# Recognition of TPRKB by a nanobody

The target was the molluscan EKC/KEOPS complex subunit TPRKB: MAAKTINNEIYPDSTITLALFRDVDNTKEIRQCVMDGQFEAAILKSSMIVDPFQVVIAANKAVHQSRVTKTMTKNVHTEILYNLSPTKNISDSFRKFGAGDNDTSVFIAIIDDADHKTFNIVKKTVNGKLVDVNEVSELTDLVAVKKIYKLTDEEMKRSPLDSIVTRIAAKDIMTV

The starting binder was a nanobody of 112 residues: EVQLVESGGGLVQAGGSLRLSCVASGITVSTASLAWYRQPPGNERDWVATILNENLQYADSVKGRFTVSRDNAKNTLYLQMNSLEPEDTATYYCWDDFRQIWGQGTLVTVSS

The predicted pose of the binder on its target:
Amino acid sequence: MAAKTINNEIYPDSTITLALFRDVDNTKEIRQCVMDGQFEAAILKSSMIVDPFQVVIAANKAVHQSRVTKTMTKNVHTEILYNLSPTKNISDSFRKFGAGDNDTSVFIAIIDDADHKTFNIVKKTVNGKLVDVNEVSELTDLVAVKKIYKLTDEEMKRSPLDSIVTRIAAKDIMTV
Amino acid sequence: EVQLVESGGGLVQAGGSLRLSCVASGITVSTASLAWYRQPPGNERDWVATILNENLQYADSVKGRFTVSRDNAKNTLYLQMNSLEPEDTATYYCWDDFRQIWGQGTLVTVSS
Repeated sequence: MAAKTINNEIYPDSTITLALFRDVDNTKEIRQCVMDGQFEAAILKSSMIVDPFQVVIAANKAVHQSRVTKTMTKNVHTEILYNLSPTKNISDSFRKFGAGDNDTSVFIAIIDDADHKTFNIVKKTVNGKLVDVNEVSELTDLVAVKKIYKLTDEEMKRSPLDSIVTRIAAKDIMTV
Repeated sequence: EVQLVESGGGLVQAGGSLRLSCVASGITVSTASLAWYRQPPGNERDWVATILNENLQYADSVKGRFTVSRDNAKNTLYLQMNSLEPEDTATYYCWDDFRQIWGQGTLVTVSS
């Protein structure tokens, strides 16, 4: 029903705020607001998310990168999209994990918004229904997830989430 | 209005070179995340190259032969294609990652 805020265990002064919206009819306008700088957030493709923890892992990696290395992308929020991807292809990462113009649901991630200043702007902007973030499992396109993450049949049976998190975490190690 | 317009396609013999242009309006090429894709006849669009800030990425099939660049004064993205092969025959599209818009495409035909 409300946004979910989680503390970063490695950087205790950092948080991630997650929100899921359904029945959205203005995804193009939401993305335009971010591009215009009206607020800073990651606007994620809900169908590629199996569990909110998937986003938490990608976001924690983005915060780490922004503090101790360089981000591959423009900012910490665009880095979440890149980190969700199993590959280092920037354009494909944005296409596959960023919300599309015609998407009727969006998964929102906001770094360092513990006071909900940004979330309140997002909530006013989105024409849609705020729902529990755990409802994302009802929106997941498991066929697309399996294809994009190259999950085996066995991985899909056991735990797609665990296999996806492993791919996100191992992405930079597997550069060879 | 945001628009991407490709040009520079044509017929070229294998081993030849072409330079494609993508003129942008309504966006600033220097700060955008821009890419080239190509669609071979009867196939899906394949990623070719991306430029974002100082990051340049190329598909393995074109690495060493193609170079992406931009001219900020002309607000134009370029694709320099050298050592062209018949497999490079495709319609080439300019793409803005964040705005999710395509240009109209420009056809490149490489004859053997």

The site combined the target's helical residues Arg31, Met35, Thr78, Ile90, Ser91, Asp92, Phe94 and Arg95 with neighboring loops. The binder's CDR3 lay against target Arg31, Met35 and Phe94, while CDR2 reached Met72, Thr73 and Ile90. Binder Thr50 and Asp97 hydrogen-bonded to target Ser91, and framework Tyr37 to target Asp92.

All structures and binding outcomes here came from computation, not experiment. Residues are numbered sequentially along each chain, not by an antibody scheme.

## 1. T28R and Q100F

Together, T28R and Q100F made no appreciable difference in the calculation, so the starting design remained the current lead. Position 28, in CDR1, made no lasting contact with either side chain. In CDR3, Phe100 spread over target Arg31, Phe94 and the Gly98–Gly100 loop but lacked Gln100's hydrogen bond to the target's Ala99 backbone. Added packing may have offset the lost bond.

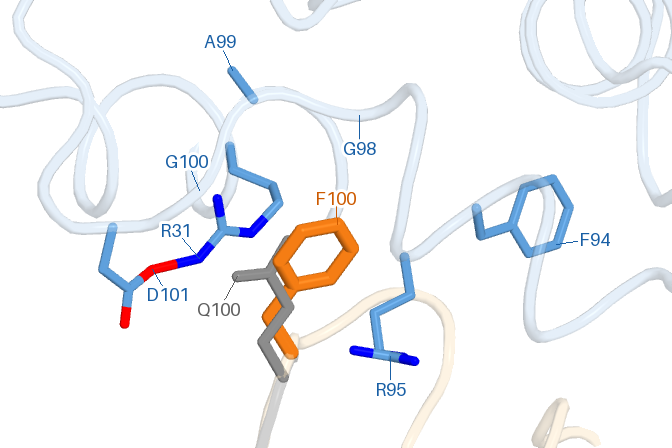
Q100F beside target Arg31, Phe94 and Ala99, with the old side chain gray, the new one orange and target residues blue. These views use one predicted model apiece and draw its polar contacts as dashes; some don't hold up in repeat predictions, and the text doesn't count them.

## 2. N55K and Q100M

N55K with Q100M gave a predicted gain, and both were carried forward. In CDR2, Lys55 rested against target Met72, whose backbone Asn55 had hydrogen-bonded. Binder Met100 likewise gave up the bond to target Ala99 and lay along Arg31, Gly98 and Ala99. Long, flexible side chains may suit these surfaces, though neither replacement can be credited alone.

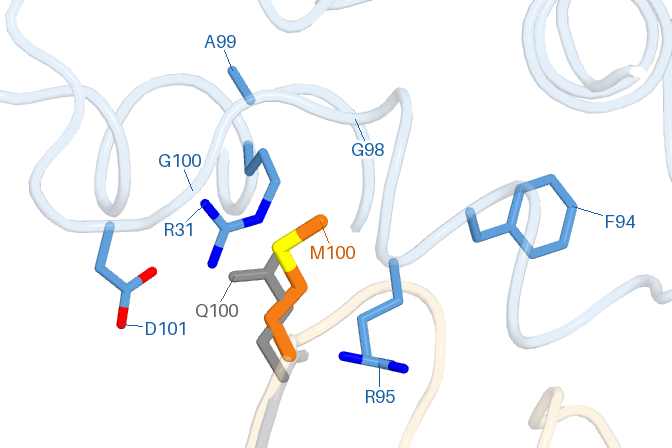
Q100M near target Arg31, Gly98 and Ala99.

## 3. L52F and D97N

The calculation disfavored L52F with D97N. In CDR2, Leu52 had touched target Thr73 and Lys74, whereas the phenyl ring met Thr73, Ile90 and Phe94. Binder Asn97 preserved aspartate's contacts with target Ser91 and Phe94. Binder Thr31 lost its backbone hydrogen bond to target Lys74, while framework Glu44 gained a salt bridge to target Lys147. Either the added bulk or the lost charge could have been responsible.

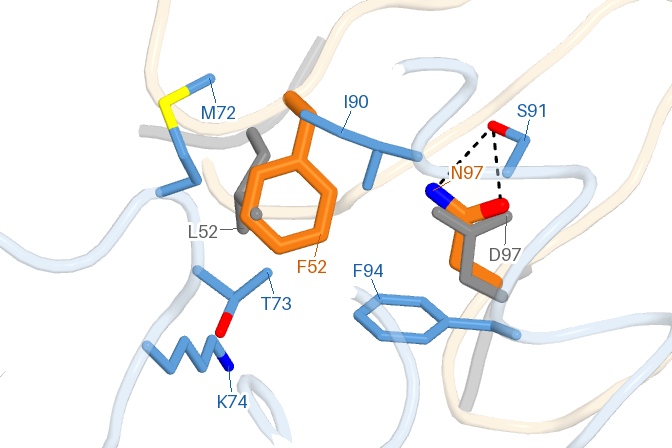
L52F and D97N among target Thr73, Lys74, Ser91 and Phe94.

## 4. A35V and N53D

A large predicted loss followed A35V and N53D. In CDR1, Val35 only grazed target Ser91, as alanine had. In CDR2, Asp53 turned a marginal contact with target Lys74 into a salt bridge. However, framework Tyr37 lost its hold on target Ser91, Asp92 and Arg95, which may have outweighed the new charge pair.

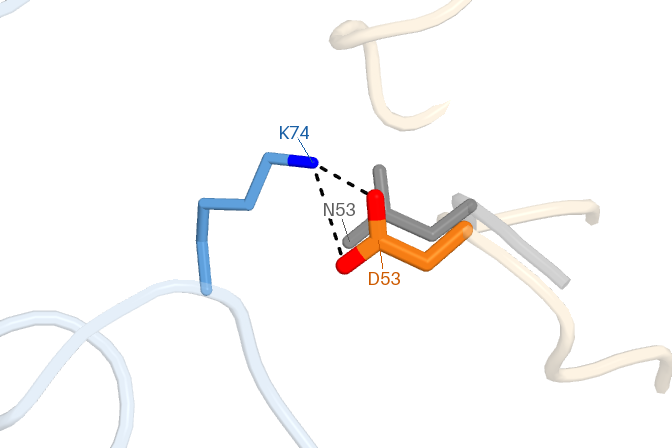
N53D beside target Lys74.

## 5. S33P

S33P was computed to be strongly unfavorable. Ser33, in CDR1, had only brushed target Ile90 and Phe94, yet the variant could not be placed reliably on the target. Proline restricts the backbone and removes an amide hydrogen, so it may have distorted the binder itself.

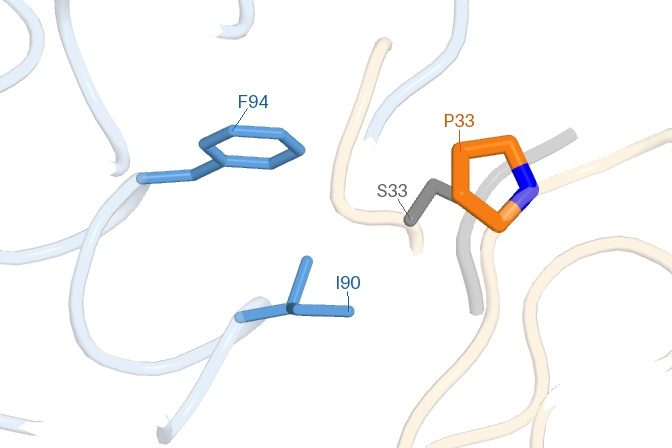
S33P near target Ile90 and Phe94.

## 6. F98R

The single replacement F98R was heavily disfavored by the calculation. Phe98, in CDR3, had nestled among target Met35, Lys74, Thr78 and Phe94. Arginine retained only the Met35 contact and the main-chain hydrogen bond to target Arg31. A charged group probably suited this largely nonpolar pocket poorly.

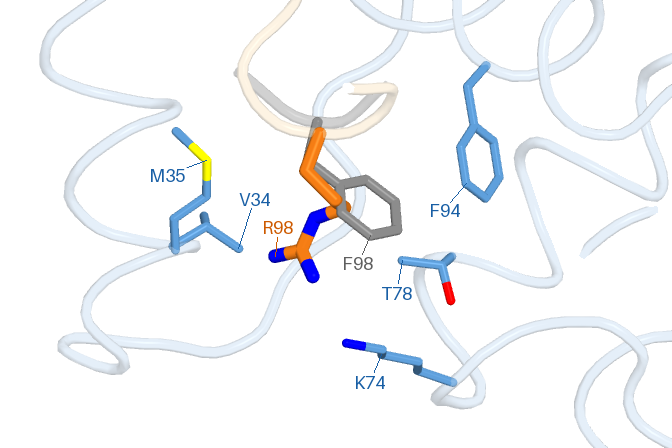
F98R among target Met35, Lys74, Thr78 and Phe94.

## 7. N53W and K55Y

Combining N53W with K55Y produced a large predicted loss. Binder Trp53 pressed more closely on target Lys74 than asparagine had, and binder Tyr55 kept the contact with target Met72. The backbone bond from binder Thr31 to target Lys74 disappeared, but these modest changes do not explain the size of the loss.

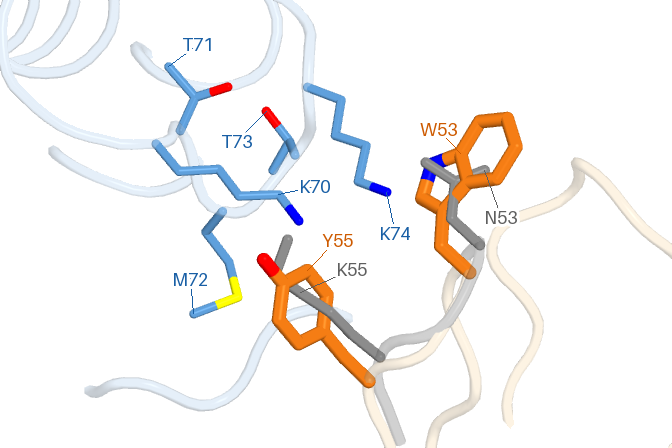
K55Y and N53W along target Met72, Thr73 and Lys74.

## 8. D97R

The calculation strongly disfavored D97R. Asp97, in CDR3, had hydrogen-bonded to target Ser91 and fitted against Ser91 and Phe94. With arginine, no dependable binding arrangement emerged. A much longer side chain of opposite charge presumably could not preserve that close polar fit.

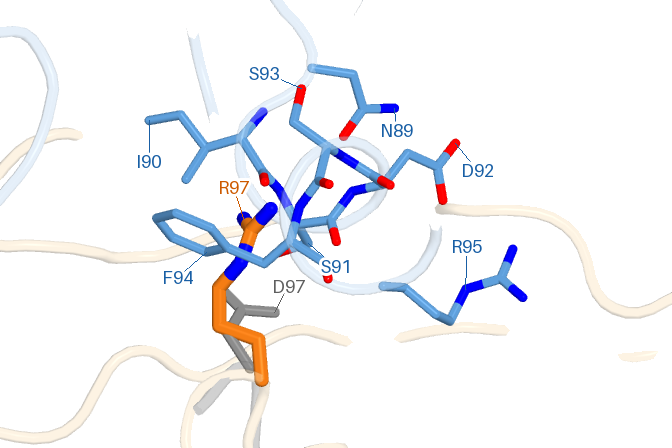
D97R laid onto the earlier design's pose, near target Ser91, Phe94 and Arg95.

## 9. Q57V and D97L

Q57V with D97L was computed to be highly unfavorable, and the binder's placement became uncertain. Gln57, in CDR2, had hydrogen-bonded to the target backbone at Lys88 and Ile90. Valine's side chain cannot do this, nor can leucine reproduce binder Asp97's bond to target Ser91. Either replacement might have been enough to cause the loss.

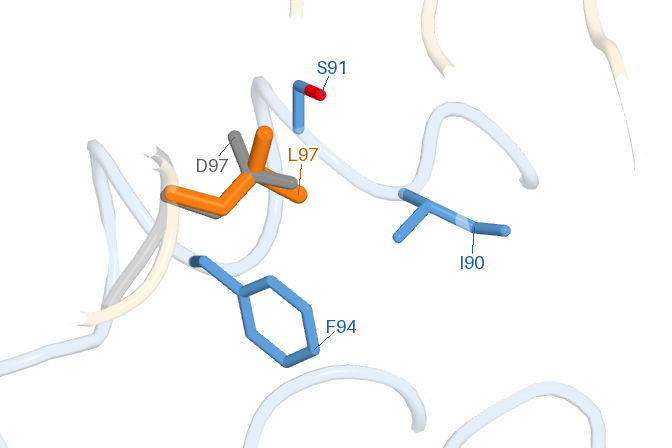
D97L overlaid on the earlier design's pose, beside target Ile90, Ser91 and Phe94.

## 10. F98L

F98L was favored by the calculation and entered the current lead. Binder Leu98 still met target Met35, Thr78 and Phe94, though the Lys74 contact and the backbone bond to Arg31 were gone. Binder Met100 also reached target Arg95. The pocket apparently did not require an aromatic ring, and a smaller hydrophobic residue may have let CDR3 settle differently.

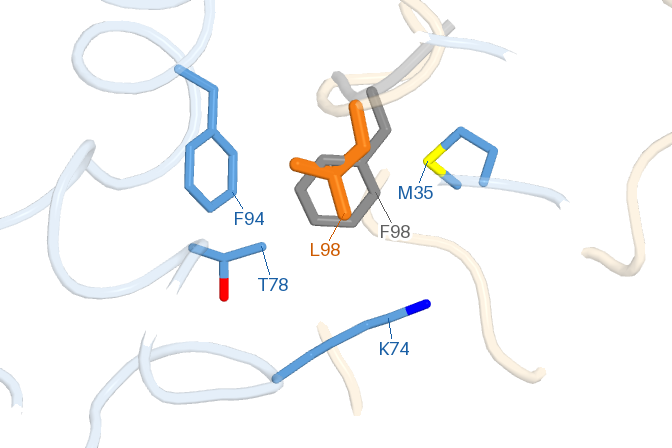
F98L among target Met35, Thr78 and Phe94.

## 11. T50E and L98I

T50E and L98I brought a large predicted loss, leaving no trustworthy model of the complex. Glutamate put a longer, charged group where CDR2's Thr50 had hydrogen-bonded to target Ser91. Binder Ile98 stayed hydrophobic but branched nearer the backbone, perhaps fitting target Met35, Thr78 and Phe94 less well. The trial did not separate these effects.

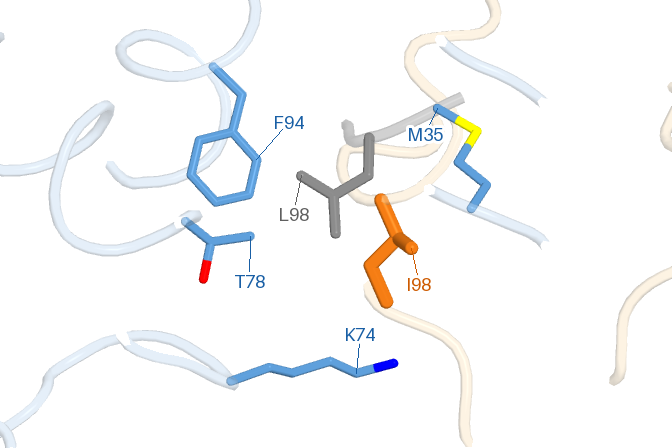
L98I near target Met35, Thr78 and Phe94.

## 12. N53D and L98Y

N53D with L98Y was computed to be favorable, and both joined the current lead. Binder Tyr98 kept leucine's contacts, reached target Lys74 and hydrogen-bonded to its backbone. Binder Asp53, like the asparagine it replaced, made no persistent contact. Binder Thr31 and Leu52 released target Lys74, and binder Met100 left target Arg95. A ring with a polar tip plausibly explained the gain, although tyrosine was not tested alone.

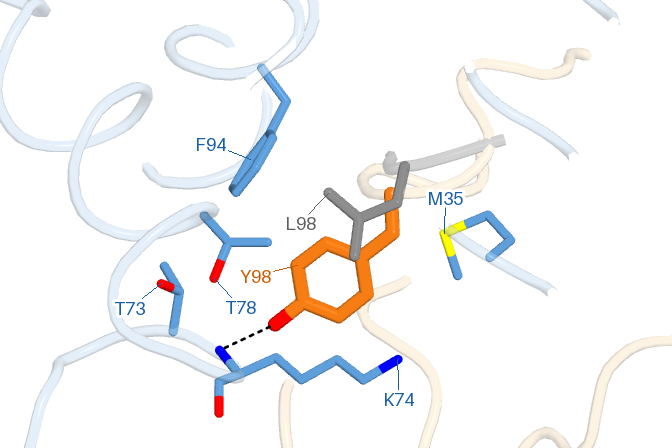
L98Y among target Met35, Lys74, Thr78 and Phe94.

## 13. K55R and D97P

The pair K55R and D97P was strongly disfavored by the calculation. Binder Arg55 added a hydrogen bond to the target's Met72 backbone. Binder Pro97 stayed against target Ser91 and Phe94 but lost the bond to Ser91, which gained framework Trp47 as a partner. Binder Tyr37, Gln57 and Arg99 also shed contacts, suggesting a wider disturbance, possibly from proline's rigidity.

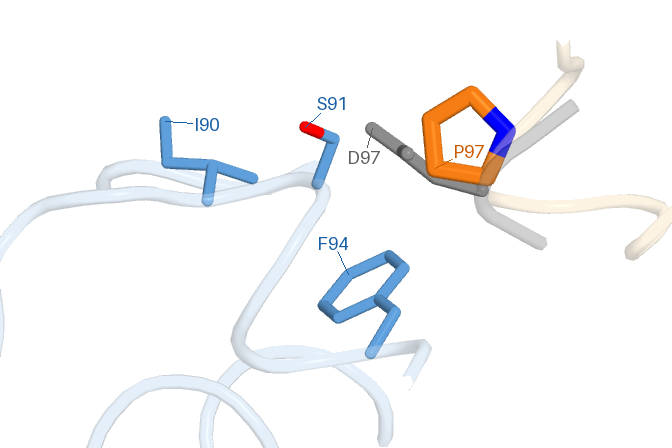
D97P beside target Ile90, Ser91 and Phe94.

## 14. Y98F and M100A

Y98F with M100A led to a large predicted loss. Binder Phe98 lost the bond to the target's Lys74 backbone and the Met35 contact, while bonding to Arg31 through its main chain. Binder Ala100 scarcely reached target Arg31 and left Gly98 and Ala99. New contacts with target Lys74, including a salt bridge from binder Asp53, evidently did not compensate.

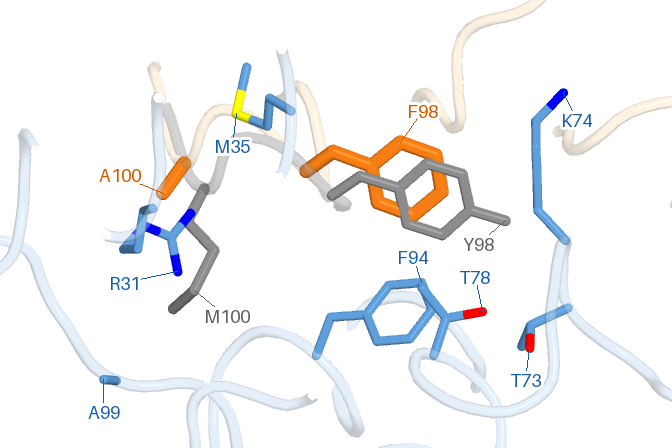
Y98F and M100A near target Arg31, Met35, Lys74 and Ala99.

## 15. T50I and K55E

T50I and K55E were computed to be very unfavorable, with no well-defined orientation on the target. Isoleucine removed the hydroxyl that binder Thr50 had offered target Ser91, and glutamate reversed the binder's charge beside target Met72. Their shares of the loss remained unresolved.

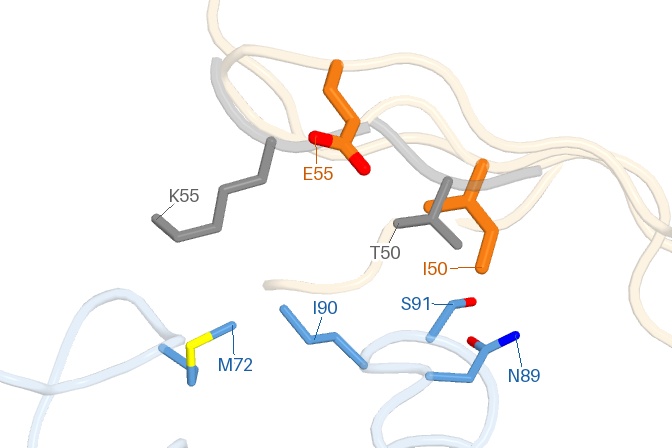
T50I and K55E near target Met72, Ile90 and Ser91.

## 16. L52F and Y98F

The calculation heavily disfavored L52F with Y98F. Binder Phe52 leaned on target Thr73 and Lys74, whereas leucine had made only glancing contacts. Binder Phe98 kept target Met35, Thr78 and Phe94 and gained a main-chain bond to Arg31, but lost its packing and hydrogen bond with Lys74. This again suggested a role for the hydroxyl, although L52F had also accompanied an earlier loss.

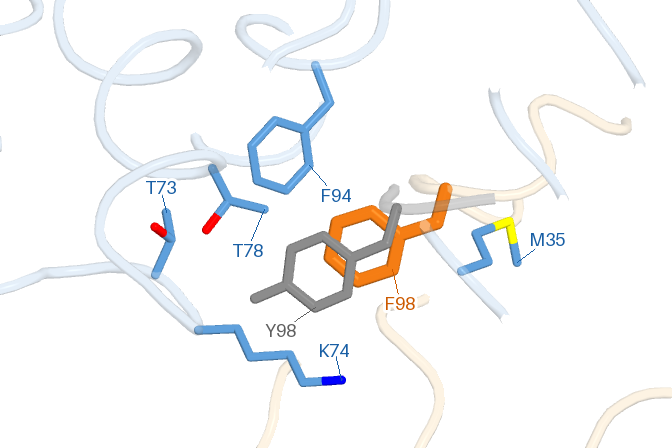
Y98F among target Met35, Lys74, Thr78 and Phe94.

## The resulting design

The best design came from trial 12. It carried N53D, N55K, F98Y and Q100M, a large predicted gain over the start, and its interface was modelled with confidence.

Its sequence was: EVQLVESGGGLVQAGGSLRLSCVASGITVSTASLAWYRQPPGNERDWVATILDEKLQYADSVKGRFTVSRDNAKNTLYLQMNSLEPEDTATYYCWDDYRMIWGQGTLVTVSS

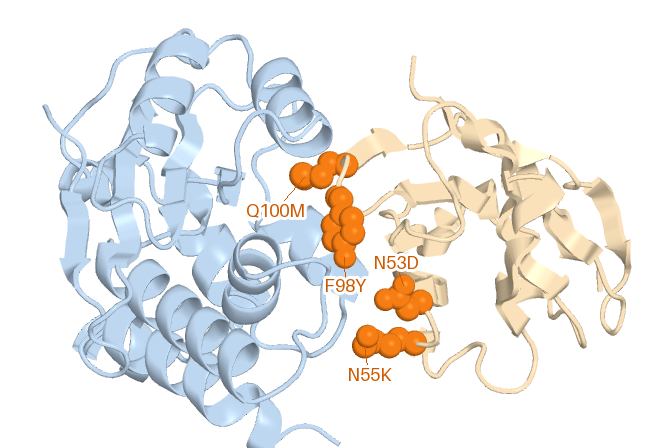
The whole final complex, with the target pale blue, the binder pale orange and side chains that differ from the start as orange spheres.

## What this target asked of a binder

The predictions favored preserving a polar center: binder Thr50 and Asp97 bonded to target Ser91, binder Gln57 to the nearby target backbone, and binder Tyr37 to target Asp92. Binder Trp47, Trp95, Arg99 and Trp102 supplied surrounding contacts but were never varied.

At binder position 98, the calculation favored a side chain with a nonpolar body against target Met35, Thr78 and Phe94. Leucine served, and the best design used tyrosine, which also bonded to the target's Lys74 backbone. Flexible Lys55 and Met100 on the binder were favored as a pair, while the value of its Asp53 remained uncertain.

The predictions argued against proline at binder position 33 and arginine at 97 or 98. Every variant that replaced binder Thr50 or Asp97, or added an aromatic ring to CDR2, was also disfavored, though mostly in paired replacements. New salt bridges or packing at the margins did not rescue designs whose central hydrogen bonds were disturbed.